# Fitting a helical minibinder to a YolD-like protein

The surface this binder covered on its target, a YolD-like protein, was built largely from strands and loops, with acidic side chains set among aromatic and aliphatic ones. The binder was a 72-residue miniprotein that met it with two helices.

Target sequence: MENQSWGTPKIEGRGMVKWQPFASLPEQFIGISEMINDLNKVPKPIVSEDMWEQIERGLIHSMQTHEEILISYYRDGLIHDMYINVQHIEPMLKTIYCTDAFGLNTEFKFDELINMY

Starting binder: HEEEEEEEIEEEIRRLLEKFKKNVERFARRYERKLARASSPEEERNIILLFINQLINYGERAINRLLEIASQ

Structures and outcomes alike were computed, and none was measured.

At the start, binder L16, K19 and F20 on helix 1 and Y58, R61, A62 and R65 on helix 2 surrounded target F102. Salt bridges joined binder R26 to target E68, binder R30 and K34 to target D81, and binder R61 to target D100. Each step modified the working design, meaning the best one so far.

## Step 1: R30H, L49I, Q54T

Together, R30H, L49I and Q54T left predicted binding about the same. Binder H30 lay against target Y117, giving up the arginine's contacts with target L70 and D81. On helix 2, I49 met target N40, and T54 touched target D81 without the glutamine's hydrogen bond to its backbone. Target D81 also lost binder K34 but gained a hydrogen bond from binder Y31, so the exchanges may have cancelled. Nothing was kept.

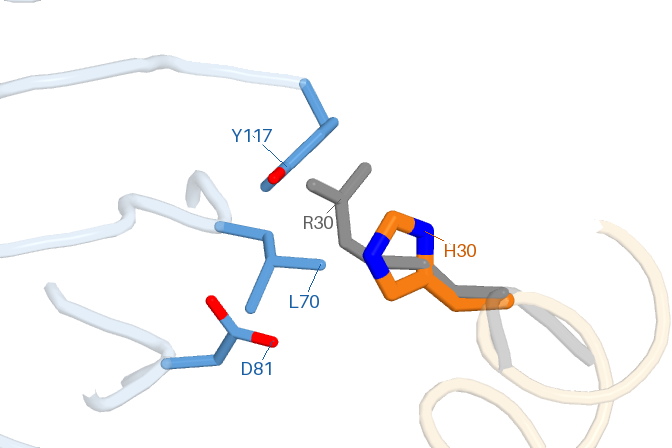
R30H near target L70, D81 and Y117, with the old binder laid onto the new pose (old side chain gray, new one orange, target residues blue). The close-ups each come from a single predicted structure, whose polar contacts are dashed; the text counts only contacts that most of the models share.

## Step 2: R30A, I52L

With R30A and I52L, the modelled result was a loss of binding. The variant could not be placed reliably. Alanine cannot reproduce the salt bridge from binder R30 to target D81, a plausible cause, although binder I52, which had grazed target I36, changed too. The starting sequence stayed.

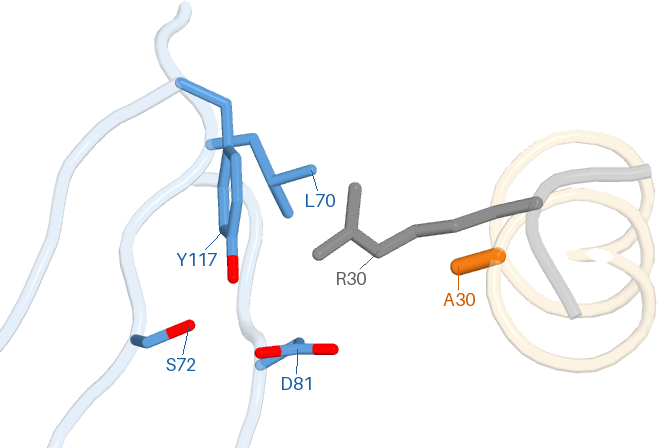
R30A with target L70, S72, D81 and Y117.

## Step 3: F20Y, L50R, R65K

The prediction for F20Y, L50R and R65K was a gain. On helix 2, L50 had lacked a steady partner, whereas R50 rested on target I79 and formed a salt bridge with target D81. Arginine suits such a spot, offering a greasy stem and a charged tip. Binder Y20 and K65 kept their predecessors' contacts, so R50 was the likeliest contributor, though it was not tested alone. Target D81 also lost its bridge to binder R30 and gained a hydrogen bond from binder Y31. All three substitutions were carried forward.

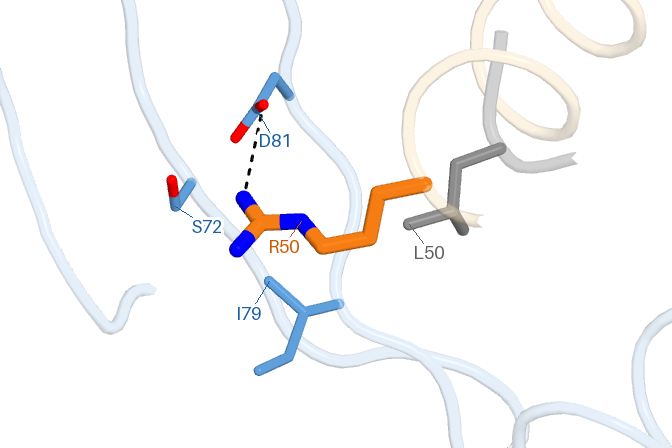
L50R with target S72, I79 and D81.

## Step 4: Y20A, R26K, F27L

After Y20A, R26K and F27L, predicted affinity was sharply reduced. These helix 1 positions had covered target F102, bridged to target E68, and lain across target L70, D81 and Y83, respectively. No dependable complex emerged. Removing both rings while shortening the basic side chain may have undermined the helix's footing, but the blame could not be apportioned. The set was dropped.

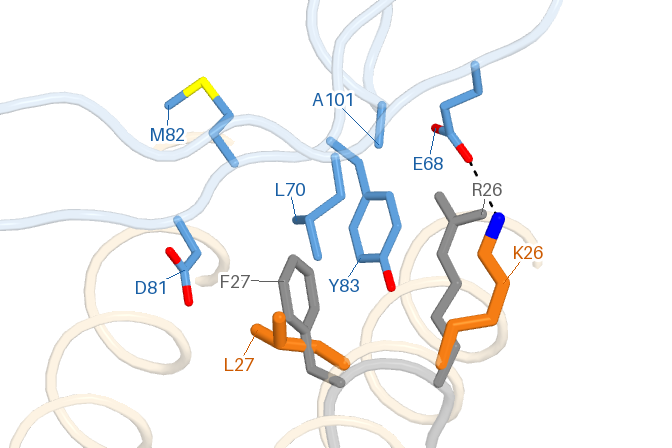
F27L and R26K with target E68, L70, D81 and Y83.

## Step 5: E2D, K19V, N64M

According to the model, E2D, K19V and N64M probably boosted affinity. Binder V19 touched target A101 as well as F102, the lysine's partner, and a compact hydrophobic residue plausibly suited that nonpolar loop. Binder position 2 still had no steady contact, and M64 only brushed target L104, as the asparagine had. The binder also moved and lost contacts with target K18, W19 and F29, which made the cause harder to assign. All three joined the working design.

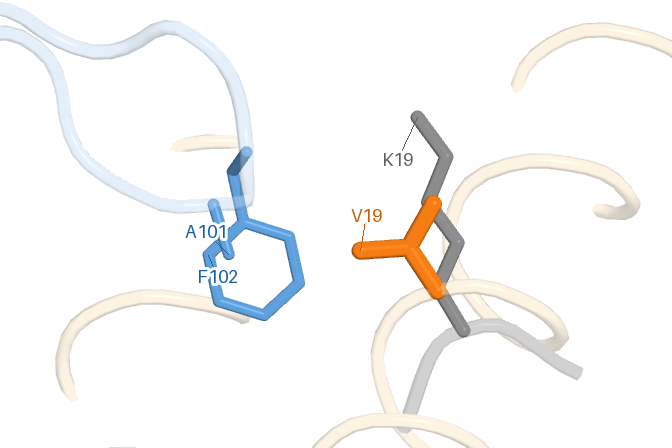
K19V beside target A101 and F102.

## Step 6: R30H, Q54S

R30H with Q54S improved predicted binding. Binder H30 retained target L70 and added target Y117, while S54 gave up a hydrogen bond to the backbone of target D81 and scarcely reached that residue. Unlike in step 1, binder R30 had no salt bridge left to lose, which may explain the different outcome, though the accompanying substitutions differed too. Both were kept.

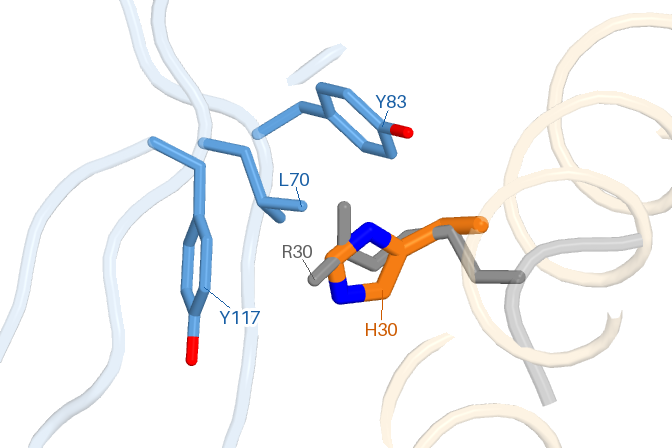
R30H with target L70, Y83 and Y117.

## Step 7: L16F, N23D

L16F and N23D greatly weakened modelled binding. Binder F16 still met target F102, and D23 skimmed target A101 but lost the asparagine's light touch on target Y83. The binder shifted, losing the hydrogen bond from its N53 to target H80 while gaining others. Crowding by the larger ring, or a new negative charge near an acidic surface, could have been responsible. Neither was retained.

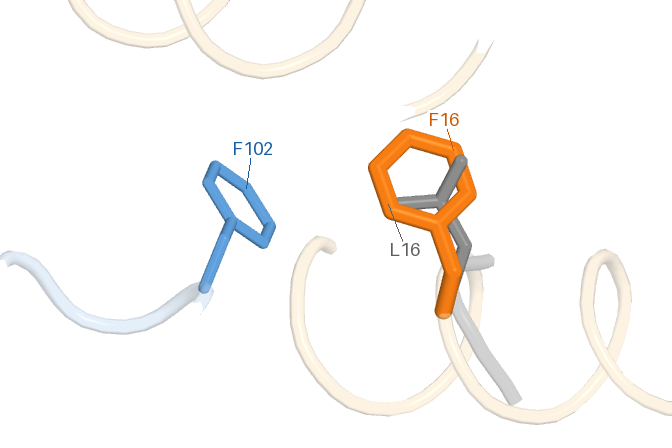
L16F beside target F102, with the old binder laid onto the new pose.

## Step 8: L16F, F27G

When the binder took on L16F and F27G, the computed result was a loss of binding. Binder position 16 stayed on target F102, but G27 no longer covered target D81 and Y83, and in the altered pose binder H30 left target Y117. Glycine removes packing surface and tends to destabilize helices, so it was a reasonable suspect alongside F16. The pair was discarded.

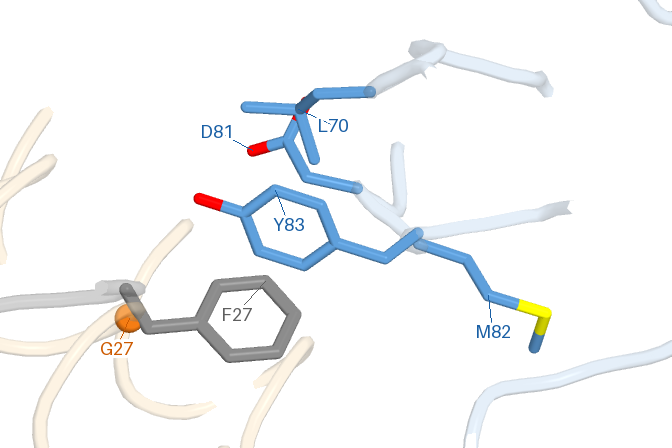
F27G with target L70, D81, M82 and Y83.

## Step 9: N53S, Y58L

For N53S and Y58L, both on helix 2, the model called a gain in binding. Binder S53 lost the hydrogen bond to target H80 and only grazed target I79 and H80. L58 took over the tyrosine's contact with target F102, and binder R61 newly reached target M82. The smaller leucine may have let the helix settle more comfortably, but the two effects were not separated. Both went forward.

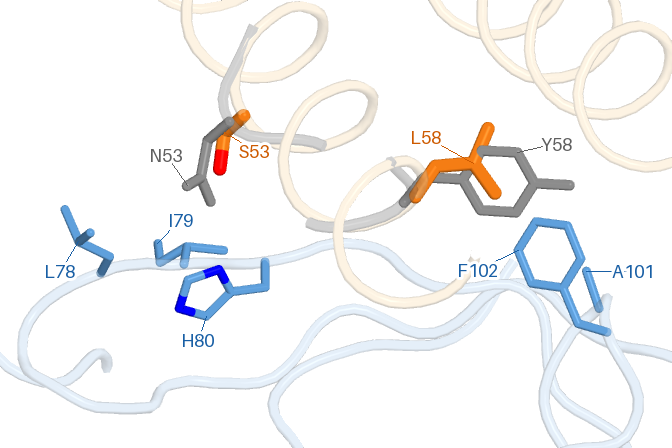
N53S and Y58L with target I79, H80, A101 and F102.

## Step 10: L16F, S54Q, M64E

Expected affinity fell after L16F, S54Q and M64E. Binder Q54 hydrogen-bonded to target H80 and the backbone of target D81, E64 leaned on target L104, and F16 remained on target F102. Despite these and other contacts, binder V19 lost target A101, and R61 lost its hydrogen bond to the backbone of target N105. Disturbance around the target's F102 loop may have outweighed the additions. The working design stood.

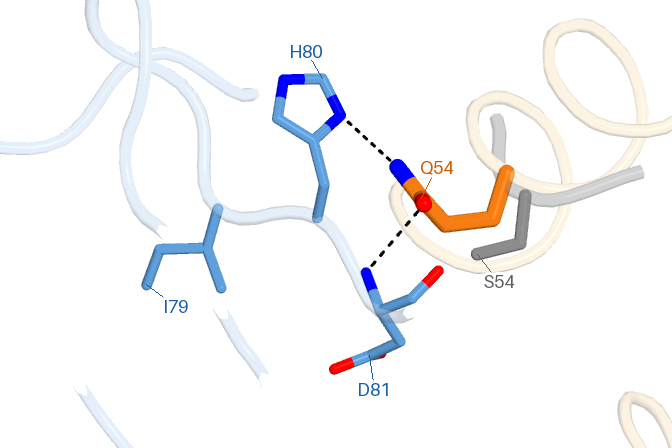
S54Q with target I79, H80 and D81, with the old binder laid onto the new pose.

## Step 11: R26Y, R50N, R61T

Per the model, R26Y, R50N and R61T probably lowered affinity a great deal. The arginines had paired with target E68, D81 and D100, respectively, while also packing against neighboring side chains. The variant had no trustworthy placement. Lost charge complementarity was the natural inference, though no single arginine was shown to be essential. All three arginines stayed.

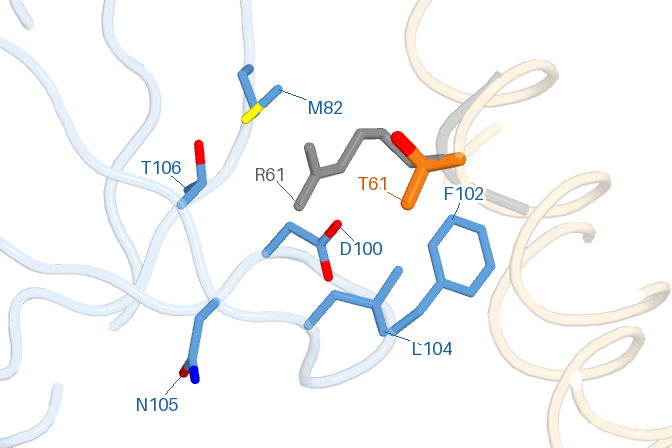
R61T with target M82, D100, F102 and N105, with the variant laid onto the earlier design's pose.

## Step 12: R15K, N23M

R15K and N23M had essentially no effect on predicted binding. Binder position 15 made no steady contact with either side chain. In a shifted pose, M23 settled against target Y83 and A101, which the asparagine had only brushed. The contacts did not explain why this brought no benefit, and neither substitution was adopted.

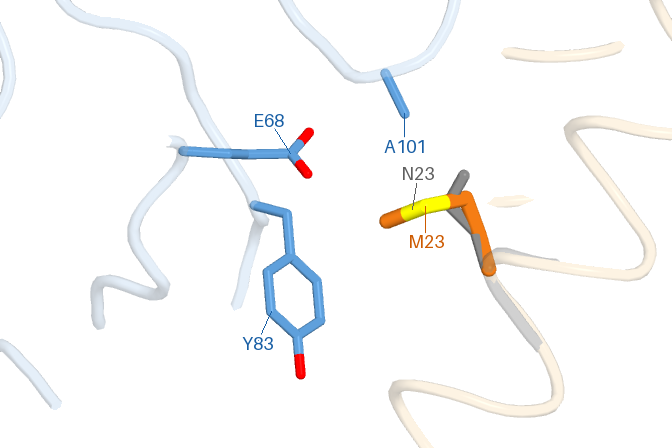
N23M with target E68, Y83 and A101, with the old binder laid onto the new pose.

## Step 13: V19K, S53A

V19K and S53A weakened computed binding to the target. The restored binder K19 touched target F102 but not A101, A53 lost the serine's faint contacts with target I79 and H80, and the binder moved. This agreed with step 5 in suggesting a preference for valine at position 19, although neither step isolated it. Both were rejected.

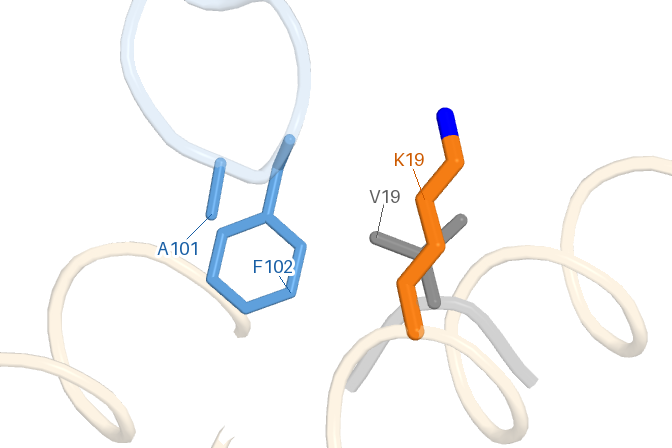
V19K beside target A101 and F102.

## Step 14: L16S, K65Q

Giving the binder L16S and K65Q resulted in a predicted loss of binding. Binder S16 hardly reached target F102, where leucine had packed. Q65 kept the lysine's contacts with target F102 and L104 and added a hydrogen bond to the F102 backbone. Thinner hydrophobic cover on that ring was a likely cause, though the missing positive charge may also have mattered. Neither was kept.

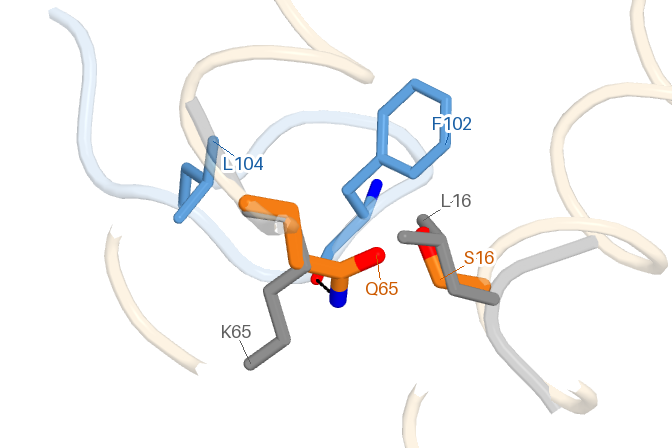
K65Q and L16S with target F102 and L104.

## Step 15: L17I, Y31F, I56T

The binding prediction for L17I, Y31F and I56T was no appreciable change. Binder F31 touched target D81 but lacked the hydroxyl that had hydrogen-bonded to it. As the pose shifted, binder T56 found target S33, where isoleucine had had no steady partner, and binder I63 met target F29. Binder position 17 remained outside the interface. The gains may have offset the loss, and the working design was unchanged.

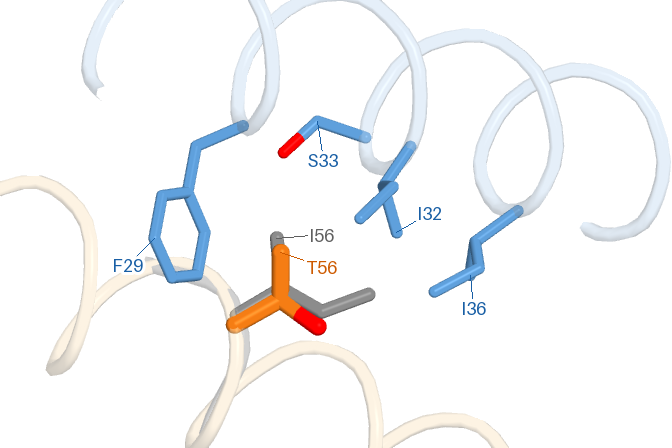
I56T with target F29, I32, S33 and I36, with the old binder laid onto the new pose.

## Step 16: H30K, R45Y

Modelled affinity was reduced after H30K and R45Y. Binder K30 held on to target L70 but lost target Y117, while Y45 hydrogen-bonded to target N40, which the arginine had only skimmed. Binder S53 and S54 also gained hydrogen bonds to the target's backbone. The histidine ring's fit against target Y117 may have been worth more than these polar additions. The pair was dropped.

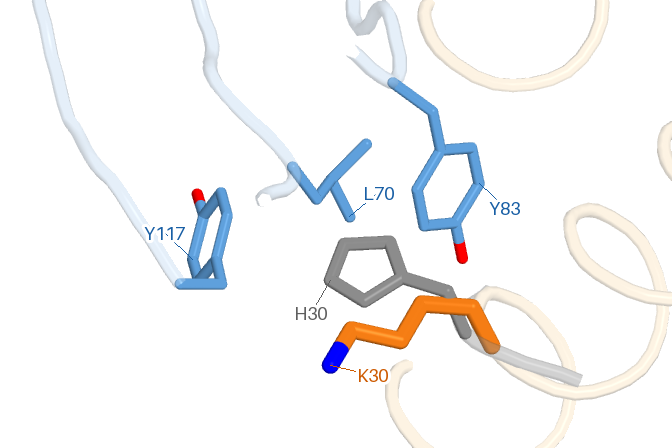
H30K with target L70, Y83 and Y117, with the old binder laid onto the new pose.

## The resulting design

The best design was the one reached in step 9, predicted to bind far better than the start. It carried E2D, K19V, F20Y, R30H, L50R, N53S, Q54S, Y58L, N64M and R65K, and its interface was modelled with confidence.

Final binder: HDEEEEEEIEEEIRRLLEVYKKNVERFARHYERKLARASSPEEERNIILRFISSLINLGERAIMKLLEIASQ

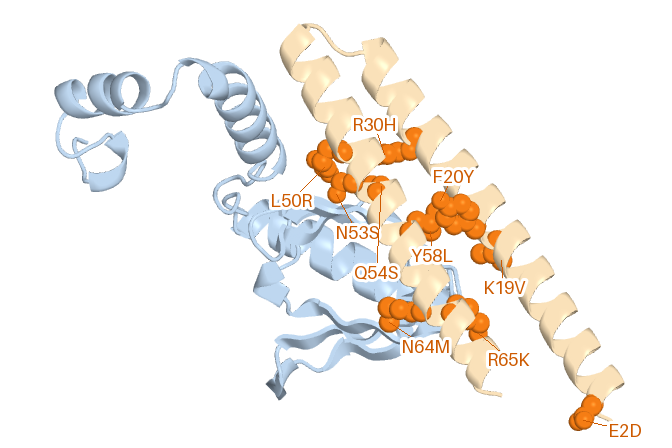
The whole final complex, with the target pale blue, the binder pale orange and the side chains that differ from the start as orange spheres.

## What this target wants from a binder

The predictions favored a snug, largely nonpolar enclosure for target F102, formed by binder L16, V19, Y20, L58 and A62 and the long side chains of R61 and K65. They also favored arginines at binder positions 26, 50 and 61, facing target E68, D81 and D100. Rings suited the neighboring surface: binder F27 over target D81 and Y83 and, with R50 in place, binder H30 against target L70 and Y117. Small serines were accommodated at binder positions 53 and 54.

Since substitutions always came in groups, the things to avoid are inferences. The predictions went against variants with phenylalanine or serine at binder position 16, aspartate at 23, smaller residues at 20 or 27, alanine or lysine at 30, or neutral replacements for the bridging arginines. Extra hydrogen bonds did not rescue designs that had given up packing on target A101, F102 or Y117.